# Editing a minibinder against arsenate reductase from Nonomuraea

The target was arsenate reductase from Nonomuraea: MEIWINPACSKCRSALSVLDAEAAEYTVRRYLDDPPDEAEIREVLTRLGLEPWDIARTGEARAAELGMDAWPRDAQTRDRWICALAEHPILIQRPIITADDGSAVIGRSEEAVRDALSRPSPGDAGA

The starting minibinder was: DAGVDAFLQEVVYNPSKYYSNPVFKFYFQRFIRYYFWRRSVRRKLRRALRRGASRRRIRKYRRHLRYARRRIRFYYLILLLILAAQ

A model of the two together, with the target as the first chain:
């Protein structure tokens, strides 16, 4: 399990507290210091089952500077959104948790974090 | 497998081409879970080998890799059949 963390984010700290309370084994990614490229953003969106506008923090000052509120949310603009997230990782919603079953979640509630923990690897669940 | 990796890249880069078919989307979600689980198990195996973990633990990870490869191939063939039926 990997978790994408901004230490200044209270939701990130809350997610870590839940993981630690459950004695979960995880690795921390400081995605502002070690940002994902476009390929990794596409992969994580696929694991989440989401689109780039679903994980874009449009309330950020950088989003306002880019005029992202006016961007269409369609197939023609999808790559533009992904490019913006790669260039400006502050725009990426956090924390992101990659679960052991190969899926992912946005860990912004205790319920979401516990849901990620309830997703055992296929080898542990049935092998 | 280069074919499985290329297939993942095609769908990841062109989701609107494929996700309009809900049967494709359903089986693709299962395919990607096993695909990324295999990457996790490979990383765990590399770490276990580097740290000199027990032979029992290494054999477990190798069994999981074989199982993951079979499940990935199984869903890959289903997805190819779905596309051929369109």

Every structure, and every verdict on whether an edit strengthened, weakened or maintained binding, came from computation rather than measurement.

## Q to F at position 9 and Q to M at position 29

The binder's Q9 had no lasting contact with the target, and its Q29 only grazed target T46. Introducing F and M together was predicted to lower binding sharply. The variant could not be placed reliably on the target. The sparse original contacts did not explain the loss, and neither edit could be singled out.

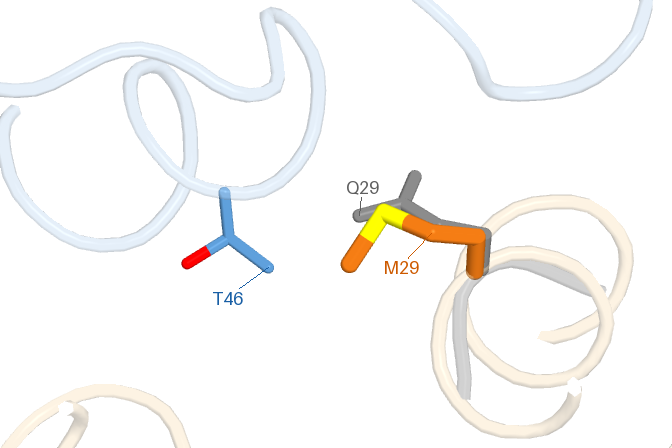
Q to M at position 29, overlaid on the earlier design's pose near target T46, with the old side chain gray, the new one orange and target residues blue. Here and below, any dashes link polar atoms that lie close in one sampled model; the text goes by what most predictions agree on, which may be fewer bonds.

## I to T at position 32 and I to V at position 82

Binder I32 rested against target T46, while binder I82 made no steady contact. The model suggested that the pair of edits left affinity higher than before. T32 still met T46, V82 remained out of contact, and binder F28 lost its hold on T46. A smaller, more polar residue may have suited the neighbouring threonine, but the edits were not tested separately. Both were carried forward.

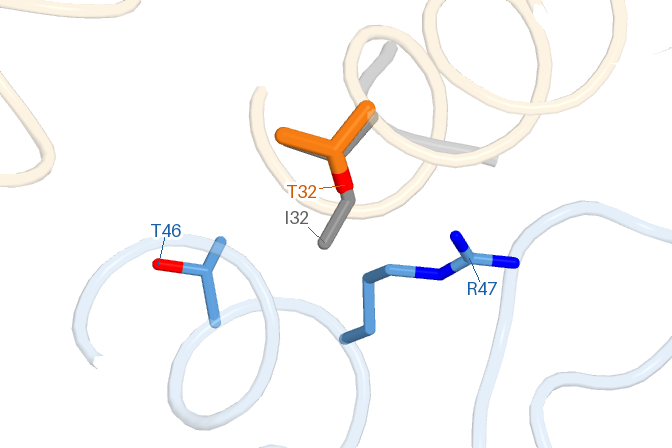
I to T at position 32, with target T46 and R47.

## F to D at position 36

The ring of binder F36 lay against target E43, R47 and G102. The change to aspartate hurt predicted binding badly, and no dependable pose emerged. The edit probably removed a broad packing surface while bringing a negative charge close to E43.

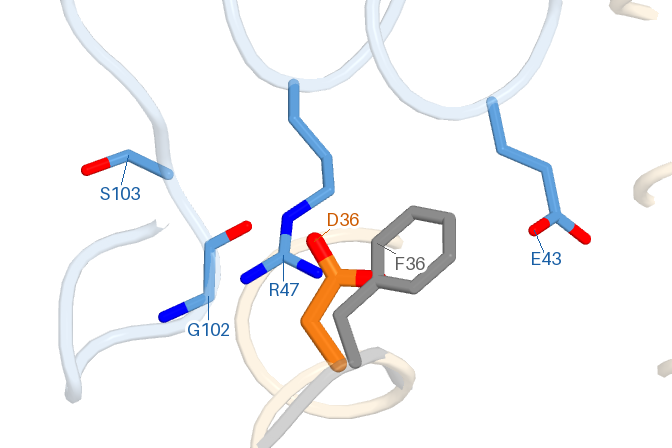
F to D at position 36, overlaid on the earlier design's pose beside target E43, R47, G102 and S103.

## Y to N at position 34

Binder Y34 leaned on target P122. With asparagine in its place, recognition of the target was expected to continue essentially unaltered. N34 only brushed the proline, while binder R33 and W37 gained packing against target D101, and binder R39 came near the like-charged target R47. The ring appeared dispensable, but the edit was not kept.

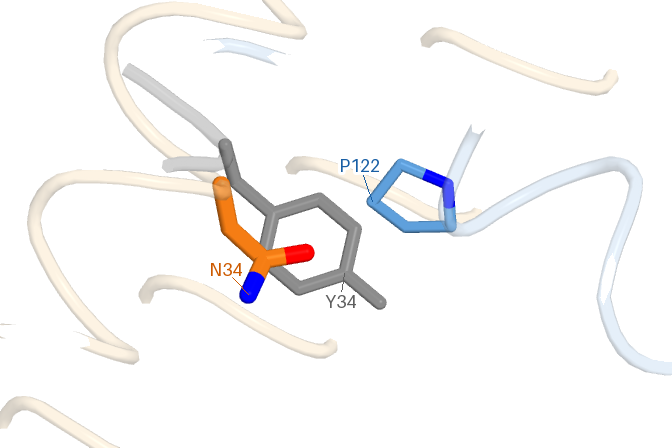
Y to N at position 34, with target P122.

## L to R at position 8 and R to Q at position 33

Binder L8 lightly touched target E43, and binder R33 formed a salt bridge with target D101. For this variant, binding was expected to be weaker than that of the best design so far.

R8 paired with E43, while Q33 hydrogen-bonded to the D101 backbone and lay against target G102. Binder V12 and Y13 left target R42 for A39, with V12 also trading T46 for E43. This shift of the first helix may have cost more than the new salt bridge supplied, though neither edit was isolated.

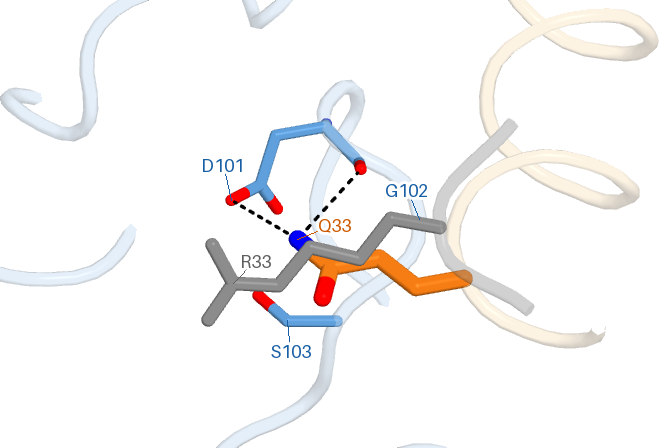
R to Q at position 33, with target D101, G102 and S103.

## R to D at position 33

Here the binder arginine that paired with target D101 was replaced on its own. Introducing aspartate was predicted to lower binding greatly, and the model found no convincing arrangement of the complex. Reversing the charge likely turned attraction to D101 into repulsion.

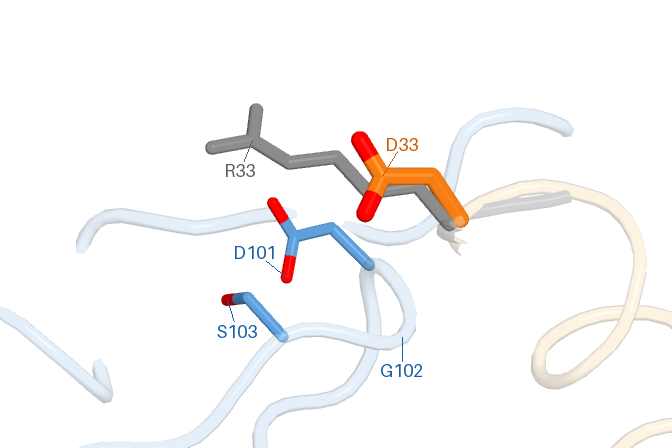
R to D at position 33, overlaid on the earlier design's pose beside target D101, G102 and S103.

## R to N at position 33 and Y to F at position 67

Binder R33 bridged to target D101, and binder Y67 sat against target P122. The model suggested that these edits left affinity about where it was. N33 skimmed target D101, G102 and S103, F67 stayed on P122, and binder W37 gained a hydrogen bond to target S121. The salt bridge therefore seemed replaceable, at least in this combination. Neither edit was retained.

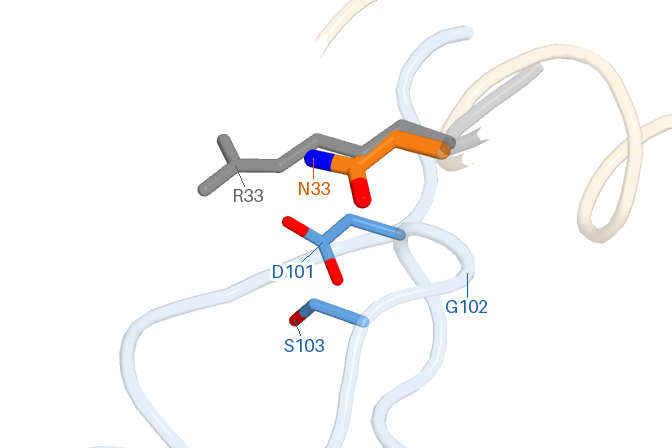
R to N at position 33, with target D101, G102 and S103.

## W to Y at position 37

Binder W37 covered target S121, P122 and G123. The change to tyrosine helped predicted binding, and this variant became the best design so far.

Y37 fitted against target D101, P122 and G123, and hydrogen-bonded to S121 and the G123 backbone. Binder R33 also gained contact with target G102, and binder S40 with target D100, including a backbone hydrogen bond. The smaller ring plausibly allowed a closer fit, while its hydroxyl could both donate and accept hydrogen bonds.

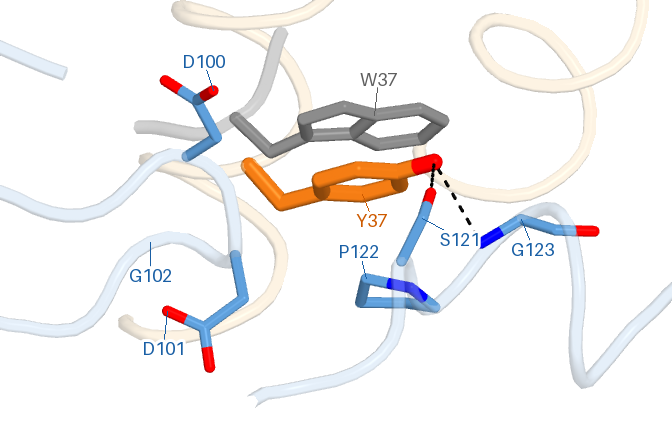
W to Y at position 37, with target D100, D101, G102, S121, P122 and G123.

## R to F at position 33

Binder R33 now lay along target D101, G102 and S103, keeping its salt bridge despite the nearby positive charge of target R119. With phenylalanine there, recognition was expected to deteriorate severely, and no trustworthy pose was obtained. Since asparagine had been tolerated, lost charge was probably not the whole explanation. A rigid, nonpolar ring may have fitted poorly against this polar patch.

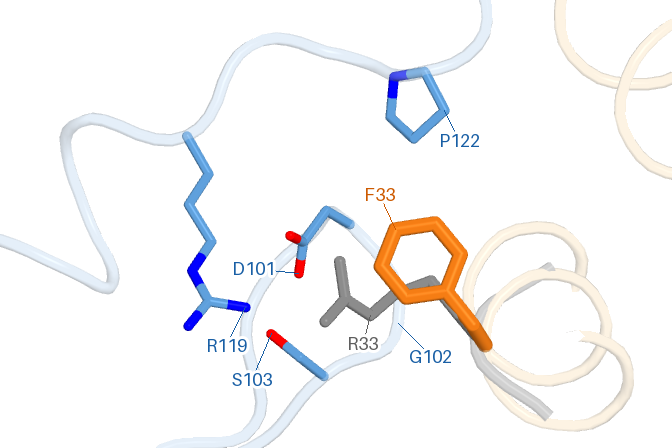
R to F at position 33, with target D101, G102, S103, R119 and P122.

## H to R at position 64

Binder H64 touched target G123 and hydrogen-bonded to target D124. For the arginine variant, expected binding was on par with the best design so far. R64 formed a salt bridge with D124, but binder Y37 lost its packing against G123 and its hydrogen bonds to S121 and G123. Gain and loss may have cancelled, and histidine stayed.

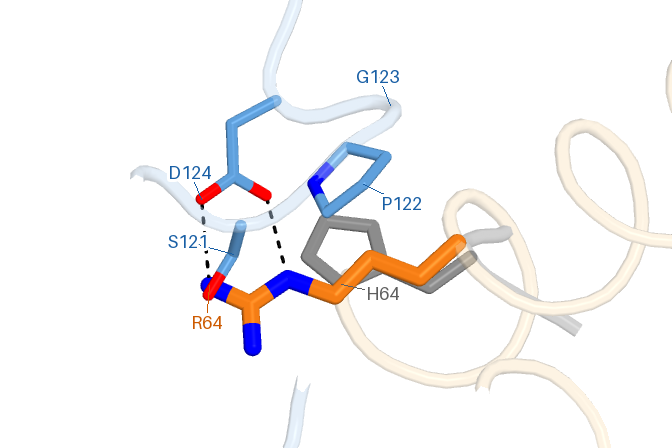
H to R at position 64, with target S121, P122, G123 and D124.

## Y to W at position 13

Binder Y13 rested on target R42. Introducing tryptophan was predicted to leave binding intact. The larger ring spread across target E38, A39 and R42, and hydrogen bonds appeared from binder Q9 to target E43 and from the binder's V12 backbone to R42. However, V12 lost target T46 and binder R33 lost target S103. Contacts seemed to have been redistributed without net benefit, and the edit was set aside.

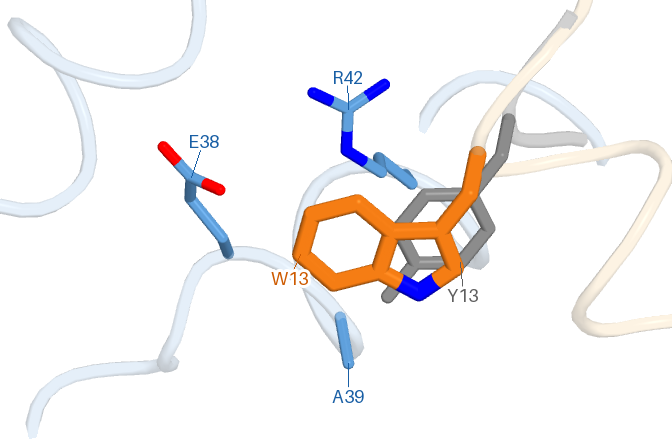
Y to W at position 13, with target E38, A39 and R42.

## Y to F at position 67

Binder Y67 contacted target P122, G123 and G126. The model suggested that phenylalanine, this time alone, left affinity roughly unchanged. F67 kept P122 and G123 but no longer reached G126, implying that the hydroxyl contributed little. Tyrosine remained in the design.

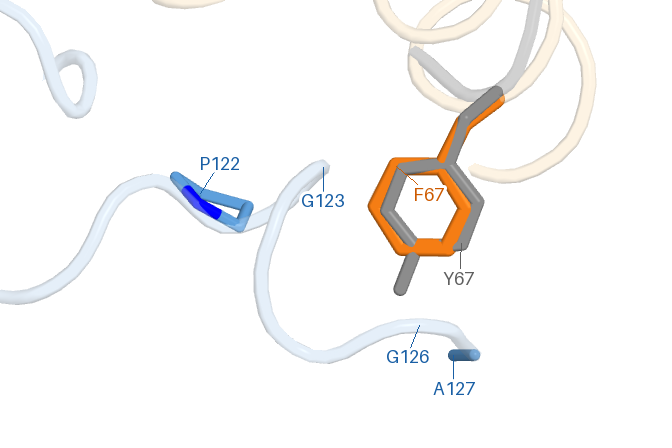
Y to F at position 67, with target P122, G123, G126 and A127.

## V to Y at position 12 and F to M at position 36

Binder V12 nestled against target R42 and T46, and binder F36 against target E43, R47 and G102. The double change hurt predicted binding heavily and left the pose unresolved. Tyrosine may have crowded the space that valine filled, or methionine may have been a poor substitute for a flat ring. The variant could not distinguish these possibilities.

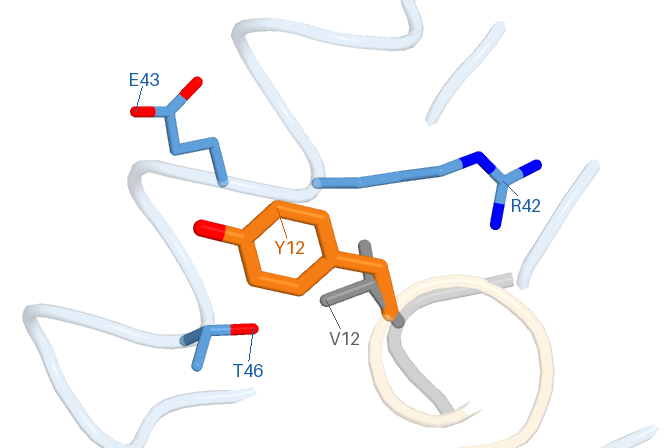
V to Y at position 12, with target R42, E43 and T46.

## R to E at position 47 and R to G at position 63

The binder's own R47 had no persistent target contact, and its R63 just reached target A127. With both edits made, recognition was expected to continue much as before. Neither new residue engaged the target steadily, consistent with both positions being peripheral in this design. The edits were not adopted.

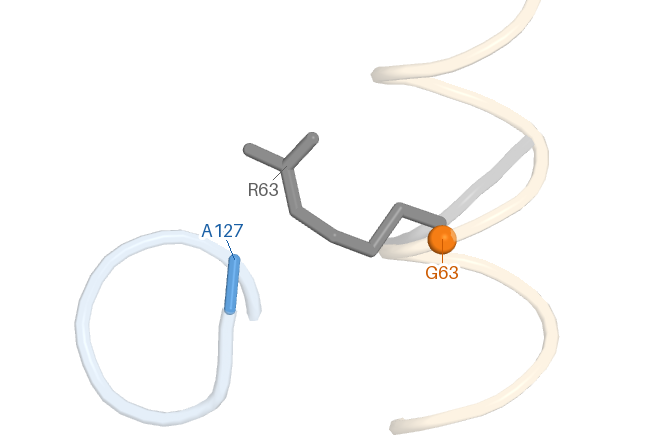
R to G at position 63, with target A127.

## F to L at position 36

This edit again replaced the binder ring lying against target E43, R47 and G102. For the leucine variant, binding was expected to be far weaker than that of the best design so far, and no reliable complex was modelled. Hydrophobicity alone apparently did not suffice. Taken with the aspartate and methionine variants, this pointed to a need for phenylalanine's broad, flat shape.

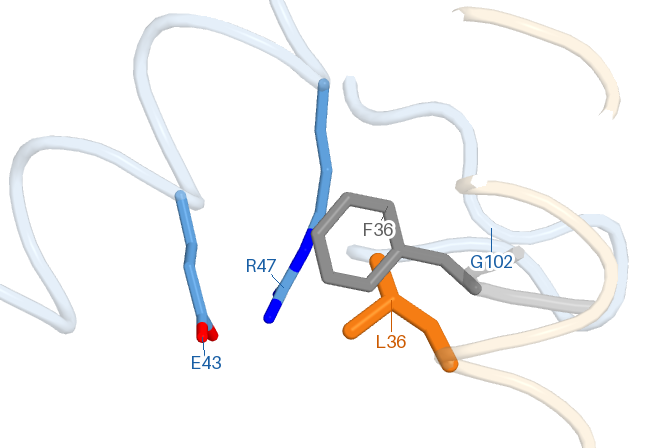
F to L at position 36, with target E43, R47 and G102.

## R to H at position 39

Binder R39 formed a salt bridge with target E43. Introducing histidine was predicted to lower binding. H39 made no stable contact with the target, probably because this shorter, mostly uncharged side chain could neither reach nor attract the glutamate as arginine had.

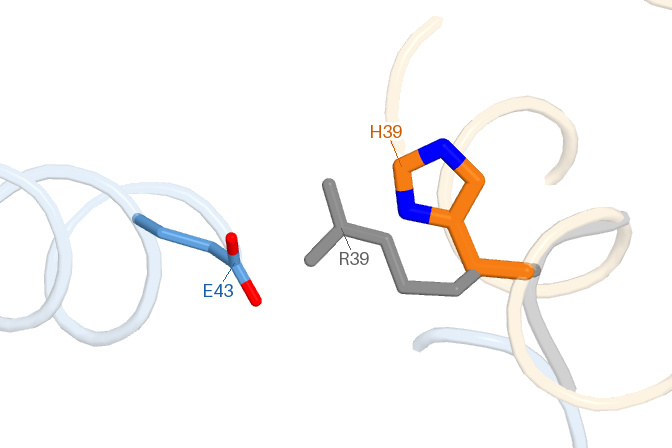
R to H at position 39, with target E43.

## S to E at position 40

Binder S40 touched target D100 and hydrogen-bonded to its backbone. The model suggested that glutamate left affinity higher than before. E40 gave up that hydrogen bond but stayed against D100 and formed a salt bridge with target R47. The new pairing apparently outweighed the repulsion from D100, and the edit was kept.

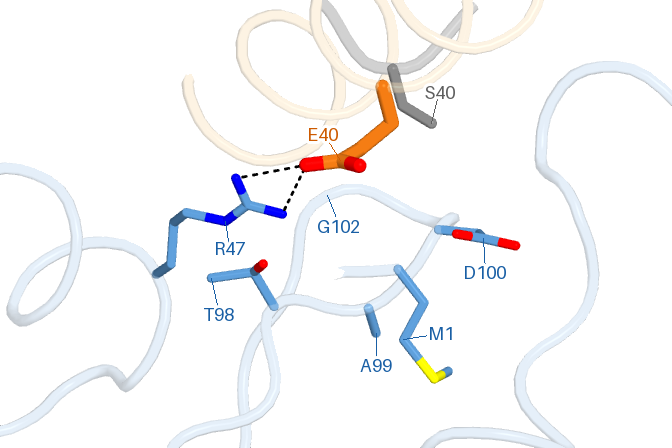
S to E at position 40, with target M1, R47, T98, A99, D100 and G102.

## What the target wanted from a binder

The best design overall carried I to T at position 32, W to Y at position 37, S to E at position 40 and I to V at position 82. It had a confidently modelled interface and far better predicted binding than the start.

Its sequence was: DAGVDAFLQEVVYNPSKYYSNPVFKFYFQRFTRYYFYRREVRRKLRRALRRGASRRRIRKYRRHLRYARRRIRFYYLILLLVLAAQ

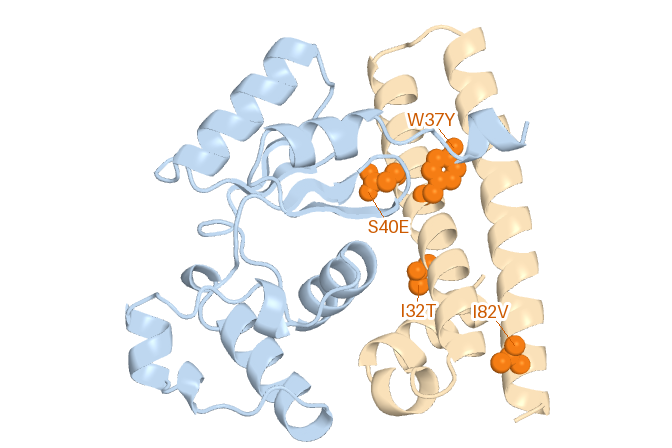
The whole final complex, with the target pale blue, the binder pale orange and side chains that differ from the start as orange spheres.

The predictions favored an interface centred on the binder's third helix. They called for phenylalanine at position 36 against target E43, R47 and G102, and tyrosine at 37 to pack and hydrogen-bond along target S121 to G123. Long charged side chains suited the nearby positions, with binder R33, R39 and E40 pairing with target D101, E43 and R47, respectively. In the final model, binder K44 also paired with target D100, and binder R47 and R51 with target E25, although those bridges were not tested.

Around this core, compact binder residues V12 and T32 met target T46. Binder positions 13 and 67 accepted either aromatic residue tried, and positions 34 and 64 also tolerated edits. The predictions argued against removing the ring at 36, placing an acidic or bulky nonpolar residue at 33, or replacing arginine with histidine at 39. They also gave no reason to add contacts that displaced existing ones.